# A minibinder for an archaeal CdvA-like coiled-coil protein

Target sequence: MARKENSEEVEKANGDLVELEGIHFDNVLRSIDSHIGDVFDTDSLQKQFLSTVESLKEKEIKMREILLLMNGARKTLNEELSHRVKTEHSLSENLAALRQEKERMGELLLLHEQEIYTAQEEQKKLEKLTENLSLALVDMQNKLAENGQAPRK

Starting binder sequence: MAKKKKKKKKRKIDKLLDRLDELQRAFERVAYYLSSYGEDVEDGEEAIEAFSNIRRLLEKARRA

Modelled complex:
């Protein structure tokens, strides 16, 4: 059993109290019926008394029925609220995890962008080196051609 | 003899009045539970009048 009372125990206790009050009310009514004989001088007064008591019985039954319906509705609403709170908590945890993953992926994207930039800069250096070597080769070829054409002088 | 018979009737009426007080308290506890759910207890005023009426009938019988 949980260390704290919960909504189910409160709802059951309220339902038990309504039933006990109904039983008590019915017991008092039976006691009245059993003791009413020869109290009134006229049959008319006795009928009026009993009619009024019956009206009170009908009112109590209606109130008790409404209470049981309201208690049941409250139980249903409490169960739905509990379910929604648990669902909201689960969704909140999932959102936090997704936000953390989005952040990690963003960090990885930045790292990859840095790697691409670095690779592009290295490629530019290699292209420039290749161009410089090509120019140097042409210069050497030109110098060899000048020497092969024989000096003047 | 007549005095004794009339005394017995008064005791019976007093018992019924006690039972009505118990009935009204039970009725009011149910009405209180209903109001705790925020419901209007419209039949409550009619019930109070009905309890008053049947008390009046018993008191009338007690004095006769």
């Amino acid at each position: 059993m949980a260390r704290k009372e919960n909504s189910e125990e409160v709802e059951k206790a309220n339902g038990d109290l309504v039933e006990l009050e109904g039983i008590h009310f019915d017991n008092v009514l039976r006691s009245i019926d059993s003791h009413i004989g020869d109290v009134f001088d006229t049959d008319s007064l006795q009928k009026q008394f009993l009619s009024t008591v019956e009206s009170l019985k009908e009112k109590e039954i209606k109130m008790r029925e409404i209470l049981l319906l309201m208690n049941g509705a409250r139980k249903t609403l409490n169960e739905e609220l509990s379910h929604r709170v648990k669902t909201e908590h689960s969704l909140s945890e999932n959102l936090a995890a997704l936000r953390q993953e989005k952040e990690r992926m963003g960090e990885l994207l930045l790292l990859h962008e840095q790697e691409i930039y670095t690779a592009q800069e290295e490629q530019k250096k290699l292209e420039k080196l290749t161009e410089n070597l090509s120019l140097a080769l042409v210069d050497m070829q030109n110098k060899l051609a000048e020497n092969g054409q024989a000096p003047r002088k | 003899m007549a005095k004794k018979k009339k005394k017995k009737k008064k005791r019976k009426i007093d018992k019924l009045l006690d039972r009505l007080d118990e009935l009204q308290r039970a009725f009011e506890r149910v009405a209180y539970y209903l109001s705790s759910y925020g419901e209007d207890v419209e039949d409550g005023e009619e019930a109070i009048e009905a309890f008053s009426n049947i008390r009046r009938l018993l008191e009338k019988a007690r004095r006769a």

The target is a CdvA-like coiled-coil domain-containing protein from Archaea. Its site spans helical surfaces bearing F25, V28, F49, L56, M63 and L67, and a loop from G37 to D41. The 64-residue binder meets it with two helices and their connecting loop.

All structures and changes in binding here are computed, not measured. Each mutant is made from, and compared with, the best design so far.

## Helix 1 and the binder's flanking contacts

The variant with R to L at position 19, A to I at position 26 and D to L at position 43 shows better predicted binding. On helix 1, L19 gives up a hydrogen bond to target S31 but stays against V28 and I32, while I26 reaches beyond target F25 to E21 and H24. In the loop, L43 meets target M63. Together they probably bury more nonpolar surface, and all three carry forward.

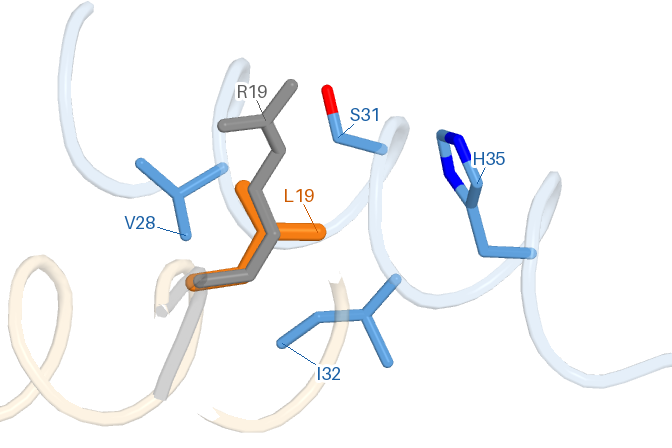
R to L at position 19 beside target V28, S31, I32 and H35, with the old side chain gray, the new orange and the target blue. In every panel, a dashed line is a polar contact in that particular model; the text goes by what most predictions agree on, which may be fewer bonds.

Applied to this binder, K to I at position 15, L to P at position 19 and Y to R at position 33 are predicted to be detrimental. I15 still touches target H35, but P19 loses target V28 and S31, and proline may distort the helix. R33 trades target L17 for a salt bridge with E21. The mutant is dropped.

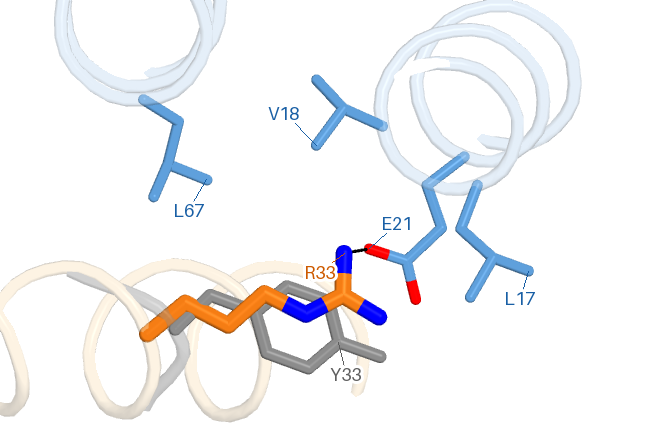
Y to R at position 33, with target L17, V18, E21 and L67.

Changing K to E at position 12, L to Y at position 34 and A to G at position 61 leaves a far weaker predicted binder. Y34 keeps leucine's partners, but E12 loses the hydrogen bond to the target's G37 backbone, and binder G61 and L57 both lose target F40. A loosened hold on the target loop may explain the rejection.

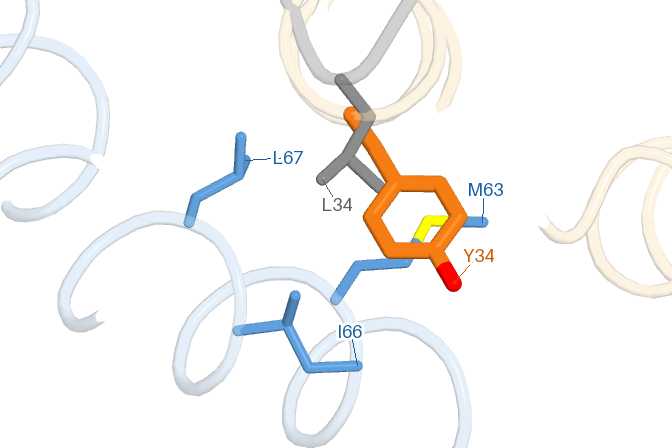
L to Y at position 34, with target M63, I66 and L67.

Next come K to R at position 9, L to M at position 23 and R to N at position 29. This binder is predicted to bind more strongly and becomes the best design so far. R9 preserves the links to target V39 and D41, and N29 replaces a salt bridge to target E21 with a hydrogen bond. Flexible M23 keeps leucine's partners and adds target L56, perhaps filling the space between target helices better.

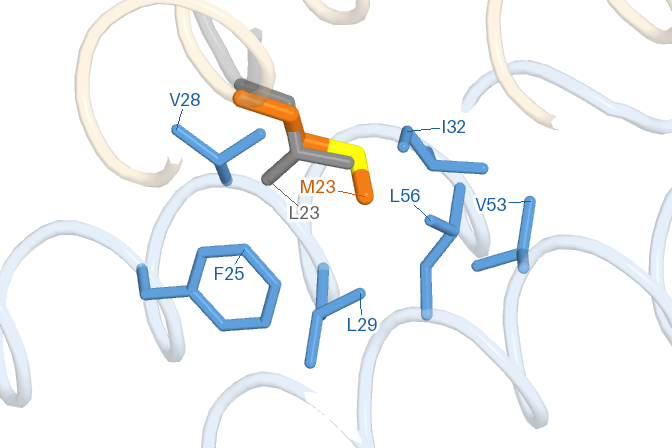
L to M at position 23, with target F25, V28, L29 and L56.

With L to Y at position 19, Y to F at position 33 and E to M at position 46, predicted affinity falls sharply. Y19 adds target H35, but F33 loses target V18, and M46, on helix 2, cannot keep the salt bridge to target K59. Lost charge pairing or crowding at position 19 could be responsible; nothing is kept.

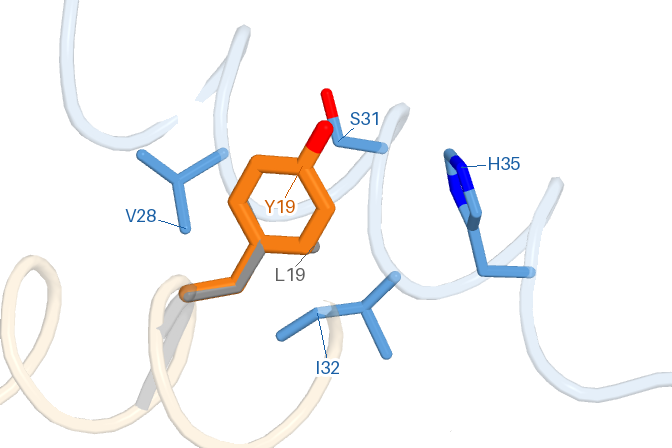
L to Y at position 19, with target V28, S31, I32 and H35.

## The ends of the interface

The variant with L to I at position 19, Y to Q at position 37 and A to H at position 64 shows far poorer predicted binding. I19 loses target V28, S31 and I32, suggesting that shape matters alongside hydrophobicity. At the end of helix 1, Q37 retains only target M70, losing L67, R74 and the hydrogen bond to N71. Terminal H64 stays peripheral. The mutant is discarded.

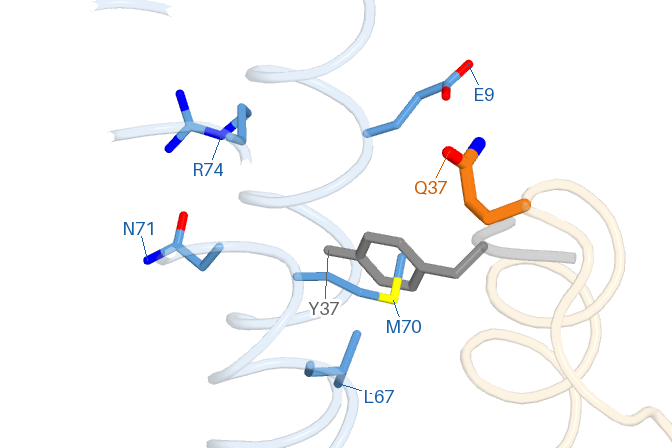
Y to Q at position 37, with target L67, M70, N71 and R74.

Together, F to W at position 27, S to Q at position 36 and Y to W at position 37 are predicted to be severely detrimental, and none is kept. Q36 loses only a glancing contact. W27, however, loses target F25, L56 and E60, and W37 holds only target R74. The larger rings apparently fit these surfaces less well.

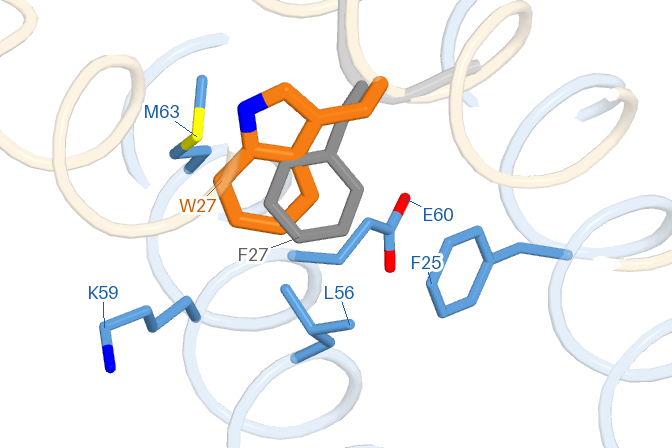
F to W at position 27, with target F25, L56, K59 and M63.

Changing R to N at position 9, L to K at position 43 and L to N at position 57 leaves a much weaker predicted binder, which is set aside. N9 hydrogen-bonds to the target's D38 backbone but lacks the salt bridge to D41. K43 leaves target M63, while N57 loses target F49 and only grazes F40. Polar side chains probably suit those oily patches poorly.

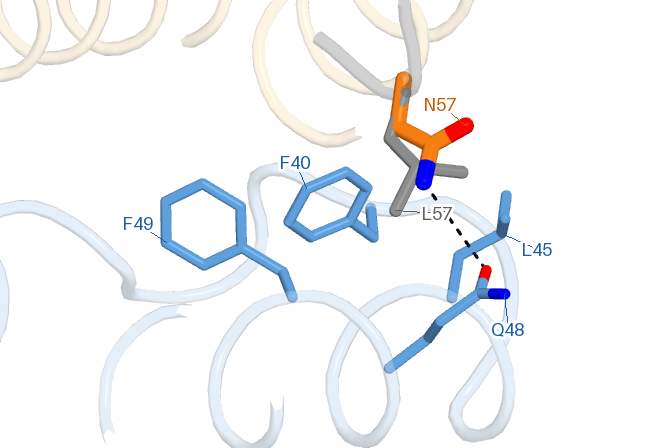
L to N at position 57, with target F40, L45, Q48 and F49.

## The central helical surface

Consider R to M at position 9, M to W at position 23 and F to K at position 27. This binder is predicted to bind far more weakly and is dropped. It cannot be placed reliably on the target, so its contacts are unknown. Binder M23 and F27 both lie against target F25 and L56, where extra bulk or charge could be disruptive.

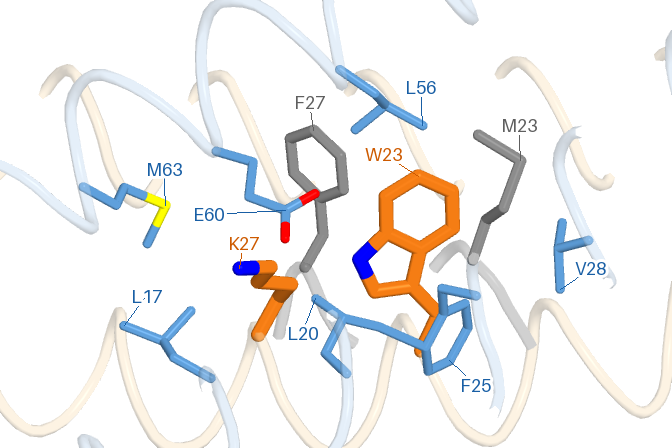
M to W at position 23 and F to K at position 27, with target F25, V28, L56 and M63.

With R to E at position 9, L to H at position 19 and M to L at position 23, predicted affinity drops steeply, and nothing carries forward. Again the bound arrangement is uncertain. Since L23 restores the starting residue, likelier causes are E9 repelling target D41 and polar H19 facing target V28 and I32.

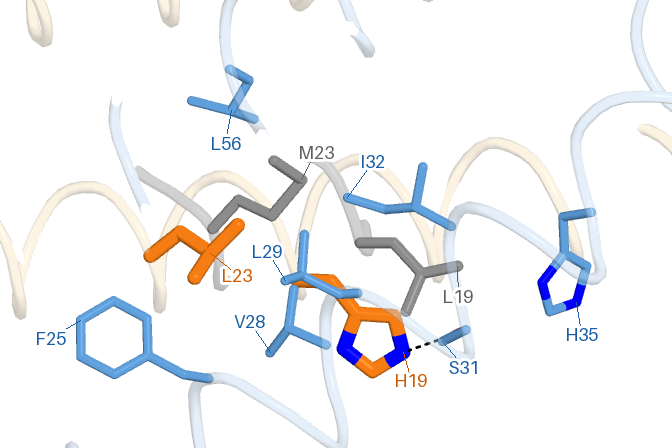
M to L at position 23 and L to H at position 19, with target F25, V28, I32 and L56.

The variant with F to V at position 27, L to F at position 34 and L to N at position 57 shows much poorer predicted binding and is rejected. No trustworthy complex is available to explain it. Valine may be too short to span target F25 and M63, and asparagine too polar for target F40 and F49.

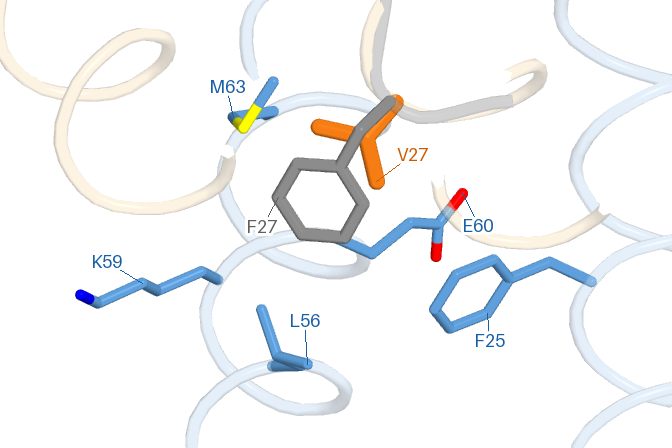
F to V at position 27, with target F25, L56, K59 and M63.

In combination, L to E at position 19, E to N at position 22 and A to S at position 64 are predicted to be highly detrimental. E19 merely brushes target V28, N22 loses the hydrogen bond to target H24, and S64 remains marginal. Burying a charge where leucine covers target V28 and I32 is probably costly. None is retained.

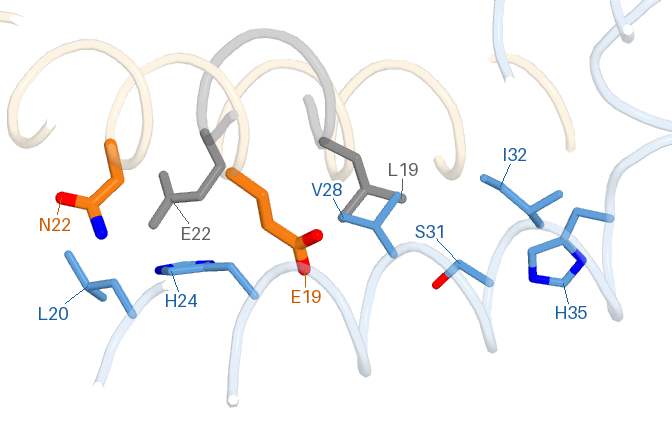
L to E at position 19 and E to N at position 22, with target H24, V28, S31 and I32.

Changing E to D at position 22, I to V at position 54 and L to A at position 57 leaves a weaker predicted binder, also set aside. Every side chain shrinks. V54 keeps target F49 and T52, but D22 withdraws from target H24 and V28, and A57 from target Q48 and F49. The combined loss of reach may account for the decline.

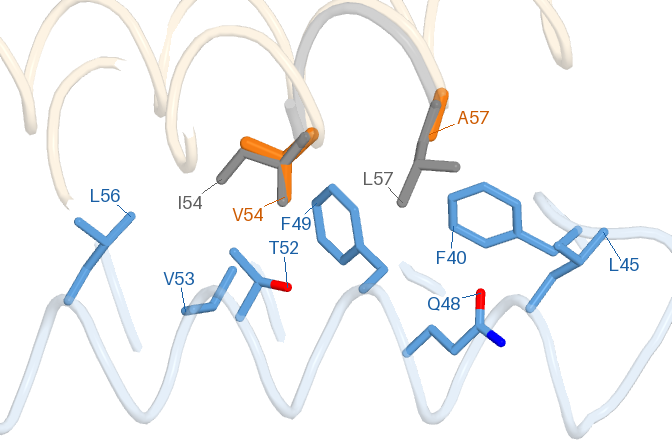
I to V at position 54 and L to A at position 57, with target F40, Q48, F49 and T52.

Now take K to I at position 15, V to Y at position 30 and I to L at position 54. This binder is predicted to bind more strongly and becomes the best design so far. Y30 keeps target M63 and L67, adds E21, E60 and R64, and hydrogen-bonds to E60 and the G22 backbone. A ring tipped with a hydroxyl seems well suited to this partly polar surface. L54 also gains target V53, and I15 stays on target H35, so tyrosine cannot take sole credit.

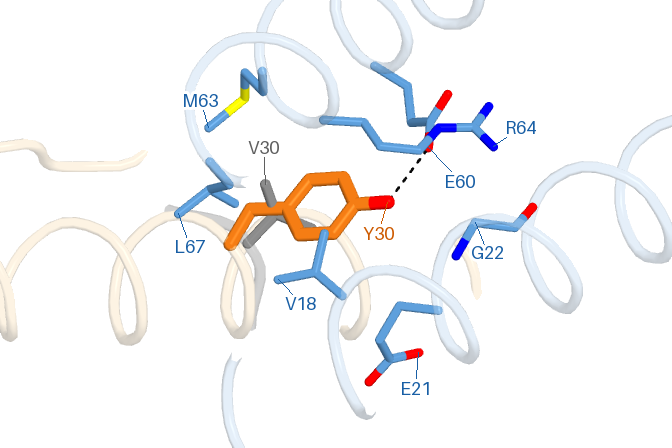
V to Y at position 30, with target E21, G22, E60, M63, R64 and L67.

## Along the target's helices and loop

With I to V at position 26, L to F at position 34 and F to Y at position 51, predicted affinity roughly matches the best design so far, which stays in place. V26 loses target H24, F34 adds target M63, I66 and M70, and Y51 remains on target L56. Gains and losses may cancel, or simply matter little.

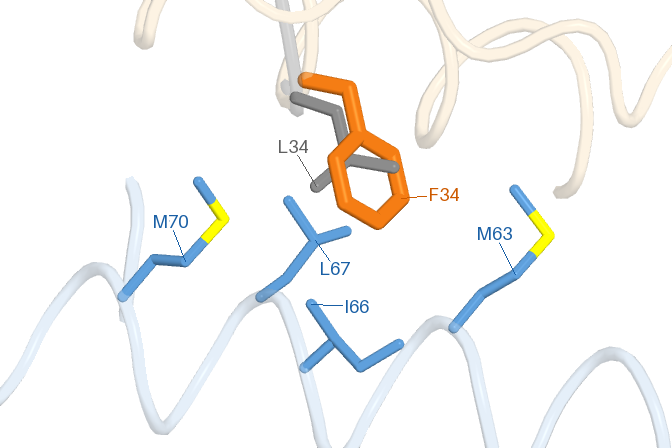
L to F at position 34, with target M63, I66, L67 and M70.

The variant with R to S at position 9, I to Y at position 15 and L to A at position 57 shows essentially unchanged predicted binding and is not adopted. S9 trades the salt bridge with target D41 for a hydrogen bond to the D38 backbone. Y15 keeps target H35, and A57 touches only target F40. Neither that salt bridge nor leucine at position 57 appears indispensable here.

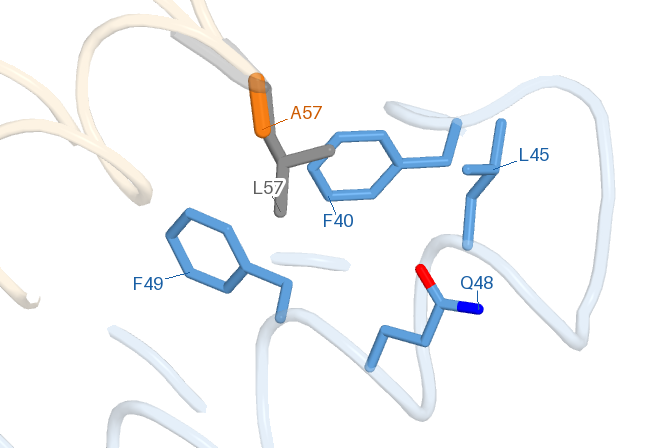
L to A at position 57, with target F40, L45, Q48 and F49.

Applied together, R to F at position 25, F to Y at position 51 and A to M at position 64 are predicted to be about neutral, and are not kept. F25 of the binder loses the salt bridge to target E21, Y51 keeps target L56, and M64 meets target D41. These edge contacts may contribute little overall.

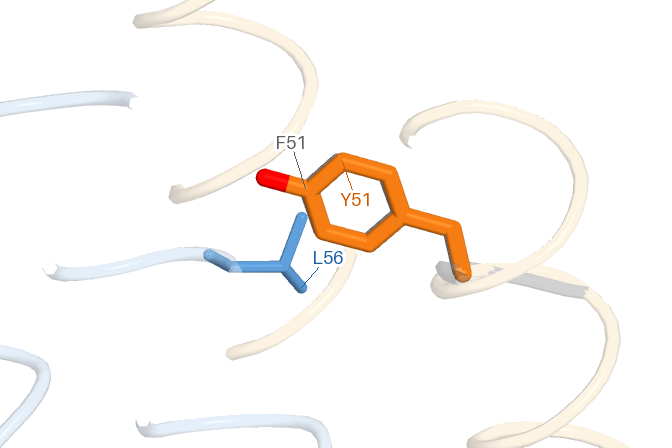
F to Y at position 51, with target L56.

Changing F to M at position 27, E to D at position 39 and F to L at position 51 leaves an about equally good predicted binder, so the design stands. M27 loses target L56 but keeps F25, K59, E60 and M63. Binder D39 and L51 retain target M70 and L56, respectively. A flexible nonpolar chain can apparently replace the ring at position 27.

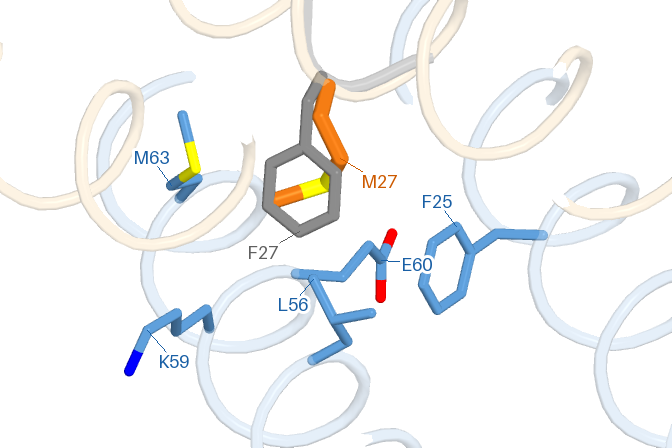
F to M at position 27, with target F25, L56, K59, E60 and M63.

Another mutant carries K to H at position 12, N to L at position 29 and A to K at position 61. It is predicted to bind about as strongly as the best design so far, which is retained. H12 hydrogen-bonds to target H35 and D38 instead of G37, perhaps an even trade. L29 touches target E21 without a hydrogen bond, and K61 keeps target V39 and F40.

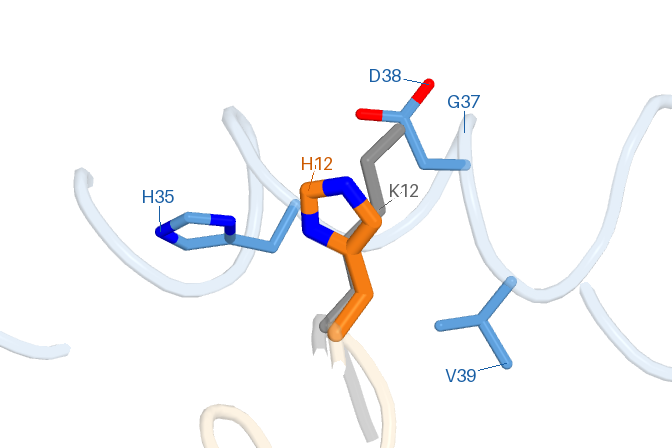
K to H at position 12, with target H35, G37, D38 and V39.

## The whole interface

The best design overall is: MAKKKKKKRKRKIDILLDLLDEMQRIFENYAYYLSSYGEDVELGEEAIEAFSNLRRLLEKARRA

It differs from the start by R9, I15, L19, M23, I26, N29, Y30, L43 and L54, and is predicted to bind far better, with a confidently modelled interface.

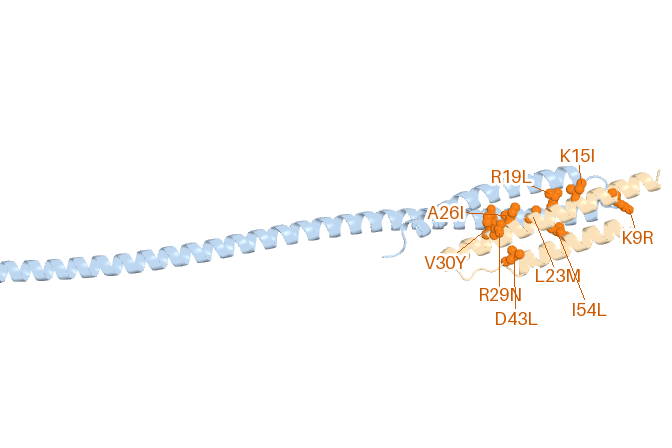
The final complex, with the target pale blue, the binder pale orange and side chains that differ from the start as orange spheres.

Because mutations come in groups, preferences at single positions are inferences. The predictions favor a nonpolar stripe along binder helix 1: L16 and L19 against target I32, and M23, I26 and F27 around target F25, with methionine tolerated at position 27. They favor tyrosine at positions 30 and 37, where a ring can cover target L67 while hydrogen-bonding to E60 or N71.

On helix 2, they favor nonpolar residues at positions 54, 57 and 58 against target F49 and its neighbors. Toward the target loop, they favor hydrogen-bond donors at binder positions 9 and 12 and a side chain at 61. They disfavor designs with acidic residues at 9 or 12, proline, glutamate or a poorly fitting shape at 19, tryptophan at 23, 27 or 37, lysine or valine at 27, or asparagine at 57.